# Editing a minibinder against a tetratricopeptide repeat protein

The starting design is a 74-residue minibinder with two helices, modelled against a tetratricopeptide repeat protein from Rhodomicrobium.

Target: MRFDTTAVRNDEAAGPDTAPLLRLADEMKAAGDSEAASRIYERVLQDQPHMNGVRTSLGQTMLDRDDASGALKHFRAGIEQNPDIIDNYIWAGKAYLALHQPRPARAMFEDALEKDSRSVDALNGLGVSLDSLRRHQEAQKAYVRALAVDTKNGAVRNNYGLSLALGGDFDRAIAELTPLASDEGLVGLKARQNLALAYGMKGDLVSAARYGKADYDDEAVRNDLRVYGSIERR

Starting binder: MDKYDFLDEKQMKLAMKILPILVEAVLEVNKIIDENDDLSEEEKKEAKKEFQKEMGKIFFKEVKKIEEESEKED

Computed backbone of the complex, before any changes:
């Protein structure tokens, strides 16, 4: 009977002394203690350098600590060691985006999609890479494919809406983003910012100010906008 | 997560700082238009709409400039 490595993804089996330690590191990482988690992952990799799940987790903690260059080195090592594991390509792509390098990021997400053409993370990453290259229409095709797989993905829908706006399709951007604006979390916050941009670029500065009110003197702007809106309705 | 946005937090904040400047310009120009006794009420409405439309074009241009400055090192 072999020790089961189900706590460490589908990589090589973890030994009995390593599995509890990795579970602790995973909990530290999830709790935001990325430095402590990194030290544990690094120690494990010194003894077992081919554990891809641990290497990926280490790179993620390095991204959390704003060390995208260091994270990228680990993700690329993972690609060299395990060229068929899609996660290494997705995380390398994300590291390239954090380094503001959209061309290599695009290449990584395309490689990921060759392995799984329905990966929502890879499709979204491809879209972001293409938008960073100002190829908005191609980006929109990638976001639409991602939303076909995960229809209620607010993060992807926010990216799609912003992409439409930057591409000059303000009305469709507003239509896609407006249902998200009442969300109380990060999805809603981003949707309201994106709506402020879309309305502003469309020339509806009243609606733009309403959604972007975090950057205004809310009382004075609301009063002026109310008077302006009243005149417009006459 | 948010560090993977194609308009990052710094770029978004800059765009959001430009927007109130344009709103204030529209409000000031509207006051000037309203005080112009040579214009009919219909002419005033048309002038206000035209200026707001032009401010929208300016904002679009500025947002596109912010987008084009990706990978800027300082």
């Amino acid at each position: 009977m072999r020790f089961d490595t189900t706590a460490v993804r589908n990589d090589e089996a973890a030994g009995p002394d390593t599995a509890p330690l990795l579970r602790l590191a995973d909990e530290m990482k999830a709790a935001g203690d990325s430095e402590a988690a990194s030290r544990i992952y690094e120690r494990v990799l010194q003894d077992q350098p081919h554990m891809n799940g641990v290497r990926t987790s280490l790179g993620q903690t390095m991204l959390d600590r704003d060390d995208a260059s260091g994270a990228l080195k680990h993700f690329r090592a993972g690609i060299e060691q395990n060229p068929d594991i899609i996660d290494n390509y997705i995380w390398a792509g994300k590291a390239y985006l954090a380094l503001h390098q959209p061309r290599p990021a695009r290449a990584m997400f395309e490689d990921a999609l060759e392995k799984d053409s329905r990966s929502v993370d890879a499709l979204n990453g491809l879209g972001v890479s293409l938008d960073s290259l100002r190829r908005h229409q191609e980006a929109q095709k990638a976001y639409v494919r991602a939303l076909a797989v995960d229809t209620k993905n607010g993060a992807v829908r926010n990216n799609y809406g912003l992409s439409l706006a930057l591409g000059g399709d303000f009305d469709r951007a507003i239509a896609e983003l407006t249902p998200l604006a009442s969300d109380e979390g990060l999805v809603g916050l981003k949707a309201r910012q994106n709506l402020a941009l879309a309305y502003g670029m469309k020339g509806d500065l009243v609606s733009a100010a309403r959604y972007g009110k975090a950057d205004y003197d809310d009382e004075a702007v609301r009063n002026d906008l109310r008077v302006y809106g009243s005149i417009e309705r006459r | 997560m948010d560090k993977y946005d194609f308009l990052d937090e710094k770029q978004m904040k800059l765009a959001m700082k430009i927007l109130p400047i344009l709103v204030e310009a529209v409000l000031e120009v509207n006051k000037i238009i309203d005080e112009n006794d040579d214009l009919s009420e219909e002419e005033k409405k048309e002038a206000k709409k035209e200026f707001q439309k032009e401010m929208g074009k300016i904002f679009f241009k500025e947002v596109k400039k912010i987008e084009e400055e990706s990978e800027k090192e300082d």

The binder's N-terminal loop rests Phe6 against target Leu162 and Leu166, with salt bridges nearby. Helix 1 runs past target Leu197, Leu205 and Tyr216, while helix 2 meets target Met201, Phe170 and His136.

All structures and outcomes here come from a prediction model, and none has been tested experimentally. Each variant edits the binder and is compared with the reference, the best design so far.

## 1. P20I

Q: What does P20I do in helix 1?

A: It ranks better and becomes the reference. Pro20 lay against target Tyr216, whereas Ile20 meets Val221, and binder Leu19 gains contact with target Ala196. Isoleucine offers a branched nonpolar surface and restores the backbone NH that proline lacks, so both packing and helix geometry may benefit.

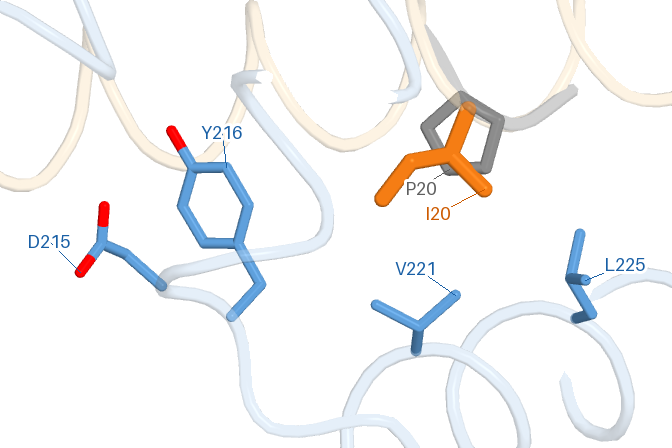
P20I near target Tyr216, Val221 and Leu225, with the old side chain gray, the new one orange and target residues blue. These views use one predicted model apiece and draw its polar contacts as dashes; the description keeps to bonds found in a majority of the models.

## 2. F6Y and V63Y

Q: How do F6Y in the N-terminal loop and V63Y in helix 2 fare?

A: Computed binding goes down, so the reference stays. The pose shifts, and Tyr6 leaves phenylalanine's site around target Val128, Leu162 and Leu166 for Ala155, Asn158, Leu186 and Lys190. Binder Tyr63 keeps target Met201 and adds Leu166. The old site may not accommodate a hydroxyl, or Tyr63 may crowd it.

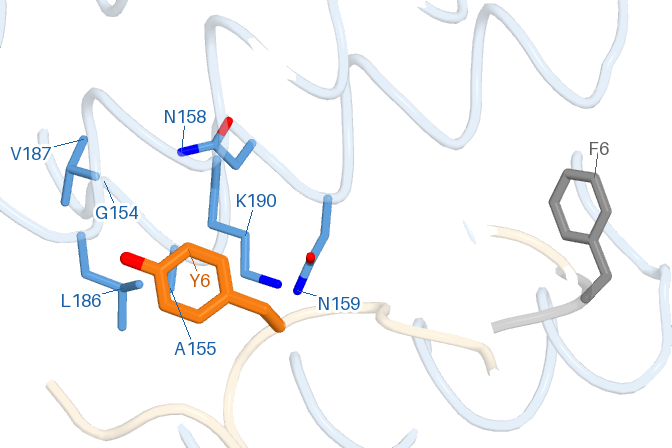
F6Y near target Ala155, Asn158, Leu186 and Lys190, with the old binder laid onto the new pose.

## 3. F59L and F60Y

Q: What follows from F59L and F60Y in helix 2?

A: The pair comes out ahead in the prediction, and both edits carry forward. Tyr60 keeps phenylalanine's contacts with target Gly168, Phe170 and Met201 and adds a hydrogen bond to the Leu166 backbone. The smaller Leu59 retains target Gly200 and Met201 but releases Leu197, which binder Ala15 now touches. The hydrogen bond plausibly helps, though neither edit is tested alone.

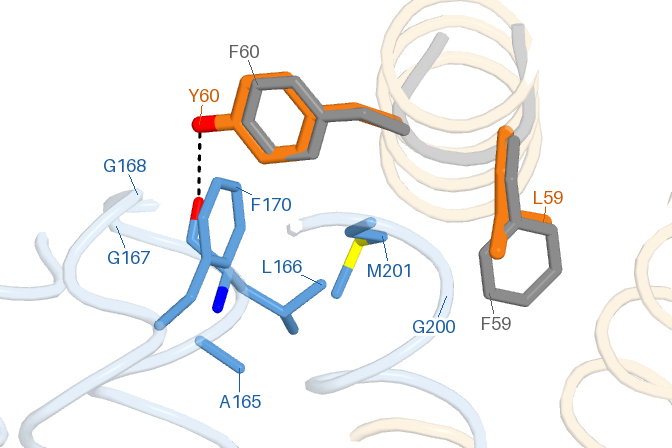
F60Y and F59L beside target Leu166, Phe170, Gly200 and Met201.

## 4. K17R and L27M

Q: Do K17R and L27M in helix 1 make a difference?

A: The variant ranks about level and is set aside. Neither position holds a steady target contact before or after. One edit preserves a positive charge and the other a nonpolar chain, so the chemistry changes little.

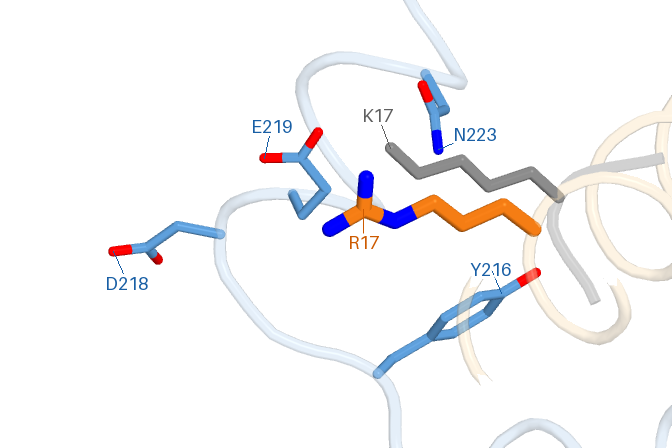
K17R near target Tyr216, Asp218 and Glu219.

## 5. K72V

Q: What about K72V in the C-terminal tail?

A: Computed binding hardly moves, and the reference stands. Lys72 had no lasting partner, while Val72 touches target Pro102. A small nonpolar contact from a probably mobile tail may count for little.

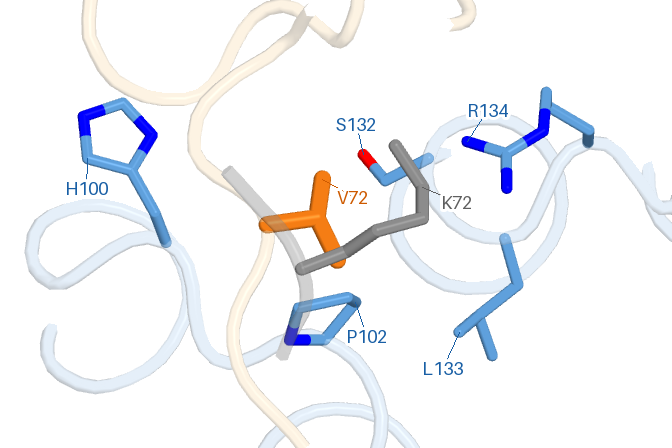
K72V near target His100, Pro102 and Arg134.

## 6. V63M

Q: How does V63M in helix 2 compare?

A: It ranks about the same and is not kept. Methionine reaches beyond valine's partner, target Met201, to Leu166 and Leu197. Meanwhile binder Phe6 loses target Val128 and Ser163, so gains and losses may cancel.

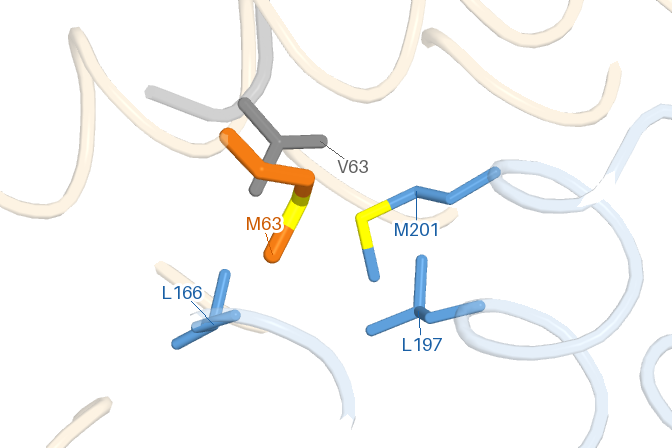
V63M among target Leu166, Leu197 and Met201.

## 7. L22E and E73W

Q: What happens with L22E in helix 1 and E73W in the tail?

A: The prediction is essentially unchanged, as is the reference. Binder position 22 only grazes target Leu205 as either leucine or glutamate. Glu73 brushed target Arg103, and Trp73 brushes His100 and Gln101. Such marginal positions seem to tolerate very different chemistry.

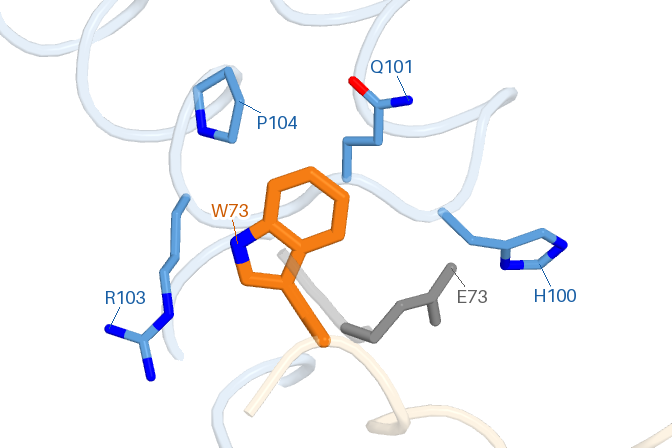
E73W near target His100, Gln101 and Arg103.

## 8. L22V and Y60S

Q: How does L22V in helix 1 combine with Y60S in helix 2?

A: This is a poorer predicted binder, and it is dropped. Val22 sits more firmly on target Leu205 than leucine did. Ser60, however, keeps only target Met201, giving up Gly168, Phe170 and the hydrogen bond to Leu166, and the pose shifts. Losing the ring is the likelier cause, since serine is too short to span that surface.

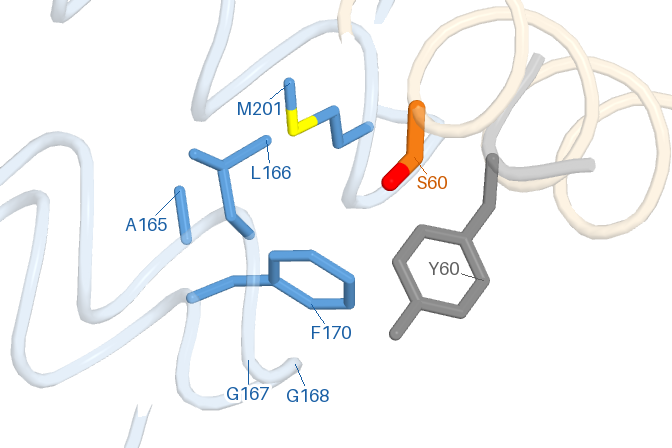
Y60S beside target Leu166, Gly168, Phe170 and Met201.

## 9. E9P

Q: What does E9P do early in helix 1?

A: It ties with the reference, which stays. Glu9 had no steady partner, while Pro9 meets target Leu162. The pose shifts, and binder Asp2 and Asp5 lose their salt bridges to target Lys190 as Met1 gains packing, perhaps an even trade. Proline is often tolerated where a helix begins.

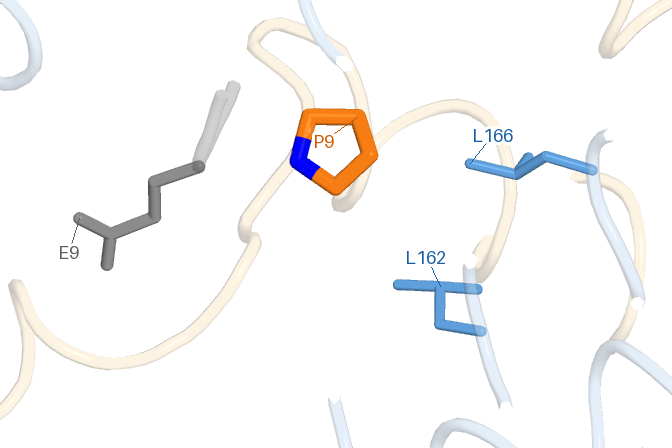
E9P near target Leu162 and Leu166, with the old binder laid onto the new pose.

## 10. L19Q and L27R

Q: How do L19Q and L27R in helix 1 fare?

A: They come out behind in the prediction and are discarded. Leu19 lay against target Ala196 and Ala208. Gln19 hydrogen-bonds to the Ala196 backbone but loses Ala208, and the binder's salt bridges to target Lys190 also go. Position 27 stays free of steady contacts, so the likelier problem is a polar amide on a nonpolar patch.

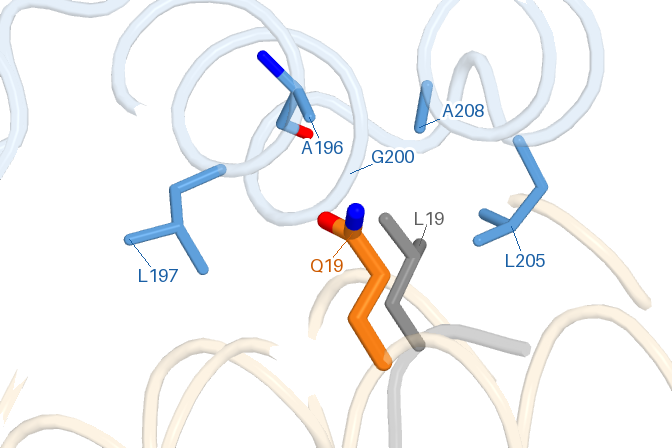
L19Q among target Ala196, Leu197 and Ala208.

## 11. K53P

Q: What is the effect of K53P in helix 2?

A: The variant ranks worse, leaving the reference in place. Both side chains merely skim target Gly203, so contacts do not explain the result. Proline within a helix interrupts backbone hydrogen bonding and may strain the binder.

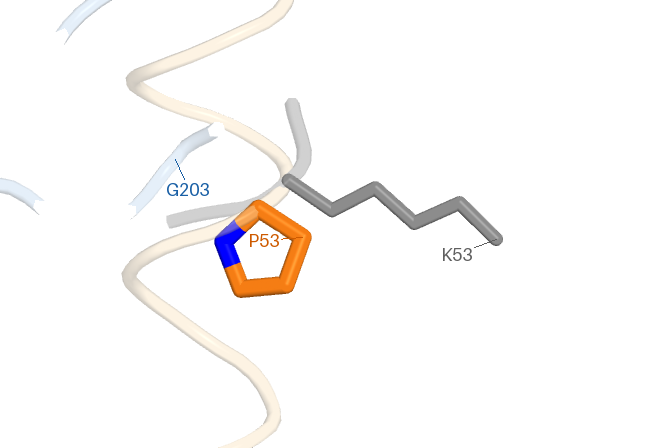
K53P near target Gly203.

## 12. K17L

Q: Does K17L in helix 1 change the ranking?

A: It makes no appreciable difference and is not retained. Leu17 reaches target Asp224 and Leu225, where lysine had no steady contact. With arginine also tolerated in variant 4, this position appears permissive.

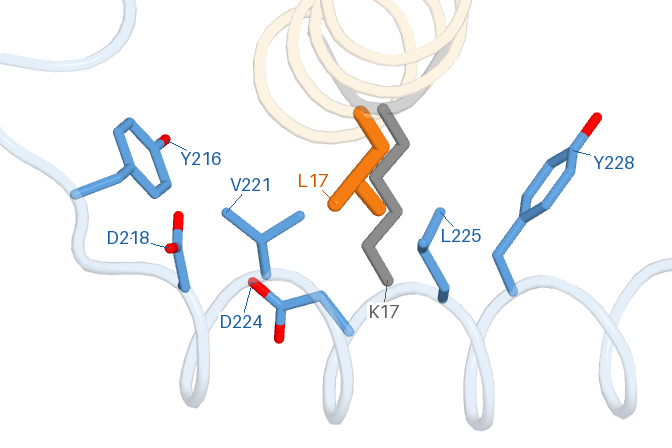
K17L near target Val221, Asp224 and Leu225.

## 13. D2S and E67G

Q: What comes of D2S in the N-terminal loop and E67G at the end of helix 2?

A: Computed binding goes up, and this becomes the reference. Ser2 gives up aspartate's salt bridge to target Lys190. Gly67 loses glutamate's contact with target Arg134 and hydrogen bond to His136, and only grazes Ser132. Elsewhere, binder Glu68 pairs with target Arg134, Asp8 hydrogen-bonds to target His100, and Leu59 reaches target Leu197. Glycine may let the tail settle differently, but the edits' shares cannot be separated.

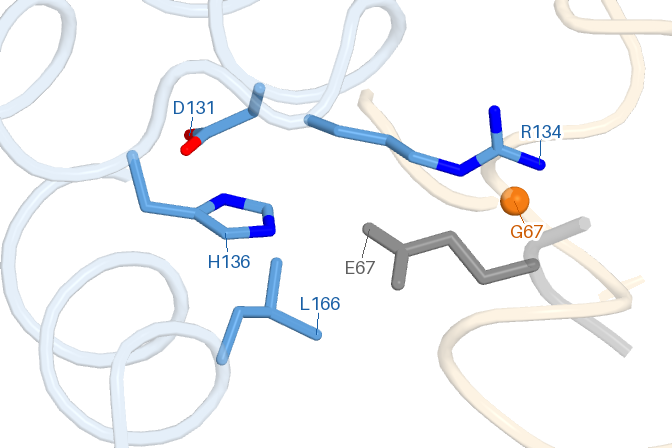
E67G near target Asp131, Arg134 and His136.

## 14. Y4H and Y60S

Q: Where do Y4H in the N-terminal loop and Y60S in helix 2 lead?

A: The variant ranks far worse and is dropped. His4 keeps target Lys94 but trades tyrosine's Leu63 and Ala98 contacts for Gly125 and hydrogen bonds to Asn124 and Asn159. Ser60 again holds only target Met201, the pose shifts, and binder Lys3 loses its links to target Leu63 and Asp66. Both Y60S variants fall behind, suggesting that the ring matters, though Y4H may add to the loss.

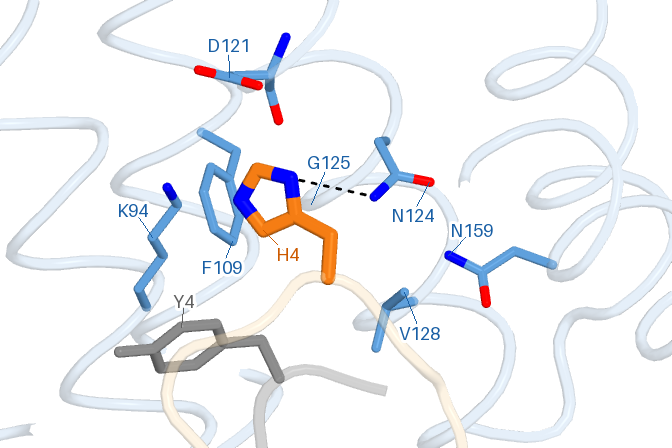
Y4H near target Lys94, Asn124, Gly125 and Asn159.

## 15. K31Q and K64E

Q: What do K31Q in helix 1 and K64E in helix 2 do?

A: They are predicted to destabilize the complex and are not kept. Position 31 has no steady contact either way. Glu64 still hydrogen-bonds to target His136 and lies against Arg134, but loses lysine's hydrogen bond to the Leu166 backbone. A carboxylate cannot donate to a backbone carbonyl, which may explain the decline. Binder Tyr60 also loses target Phe170.

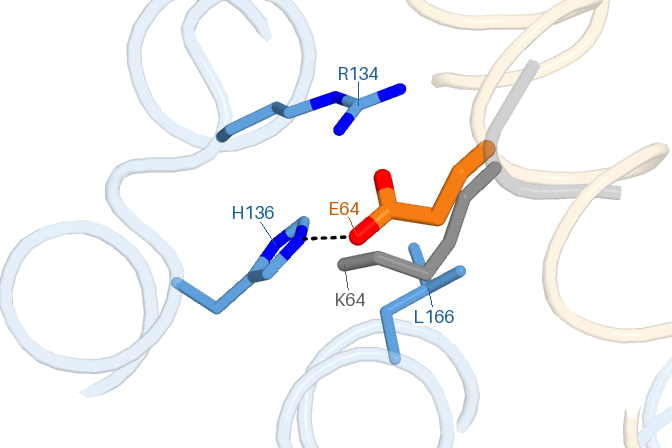
K64E beside target Arg134, His136 and Leu166.

## 16. M16K and E68L

Q: How do M16K in helix 1 and E68L in the tail compare?

A: Computed binding drops sharply, so the reference holds. Lys16 leaves methionine's nonpolar partners, target Ala196 and Leu197, for Tyr216. Leu68 touches target Ser132 and Arg134 but cannot make glutamate's salt bridge to Arg134 or hydrogen bond to His136. Charge enters a nonpolar site and leaves a polar one, and either change could be costly.

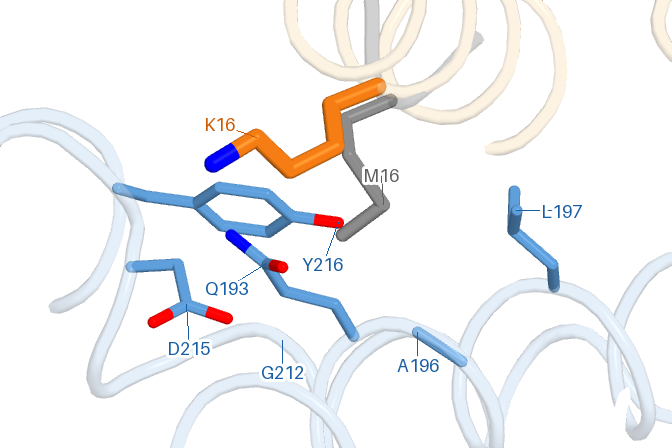
M16K near target Ala196, Leu197 and Tyr216.

## What this target wants

The best design is variant 13, carrying D2S, P20I, F59L, F60Y and E67G. It ranks far better than the start, and its interface is predicted with confidence.

Final binder: MSKYDFLDEKQMKLAMKILIILVEAVLEVNKIIDENDDLSEEEKKEAKKEFQKEMGKILYKEVKKIGEESEKED

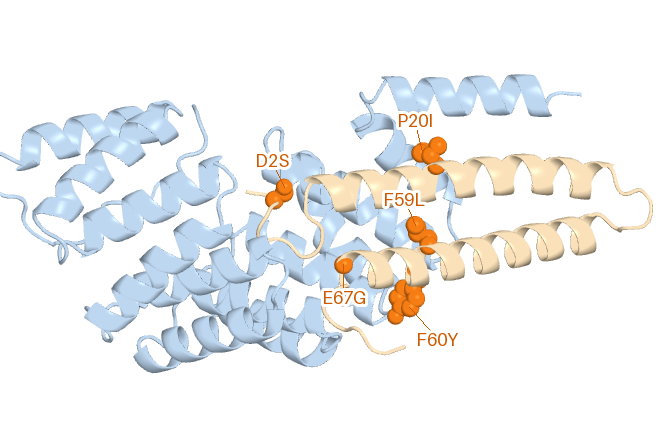
The final complex, with the target pale blue, the binder pale orange and side chains that differ from the start as orange spheres.

The predictions favor nonpolar binder residues along target Ala196, Leu197, Met201 and Ala208: Met16, Leu19, Leu59, and valine or methionine at 63. Isoleucine suits position 20, finally beside target Tyr216 and Leu225. They also favor Tyr4 against target Lys94, Phe6 against target Leu162 and Leu166, and Tyr60 spanning target Phe170 and Met201.

Polar groups fare best with matched partners: binder Tyr60 and Lys64 donate hydrogen bonds to the target's Leu166 backbone, and binder Glu68 pairs with target Arg134 and His136. Most of these preferences are inferred from paired edits.

The predictions argue against polar side chains at binder positions 16 and 19, serine at 60, lost or reversed charges at 64 and 68, and proline within helix 2. Extra contacts from positions 17 and 72 bring no clear computed gain.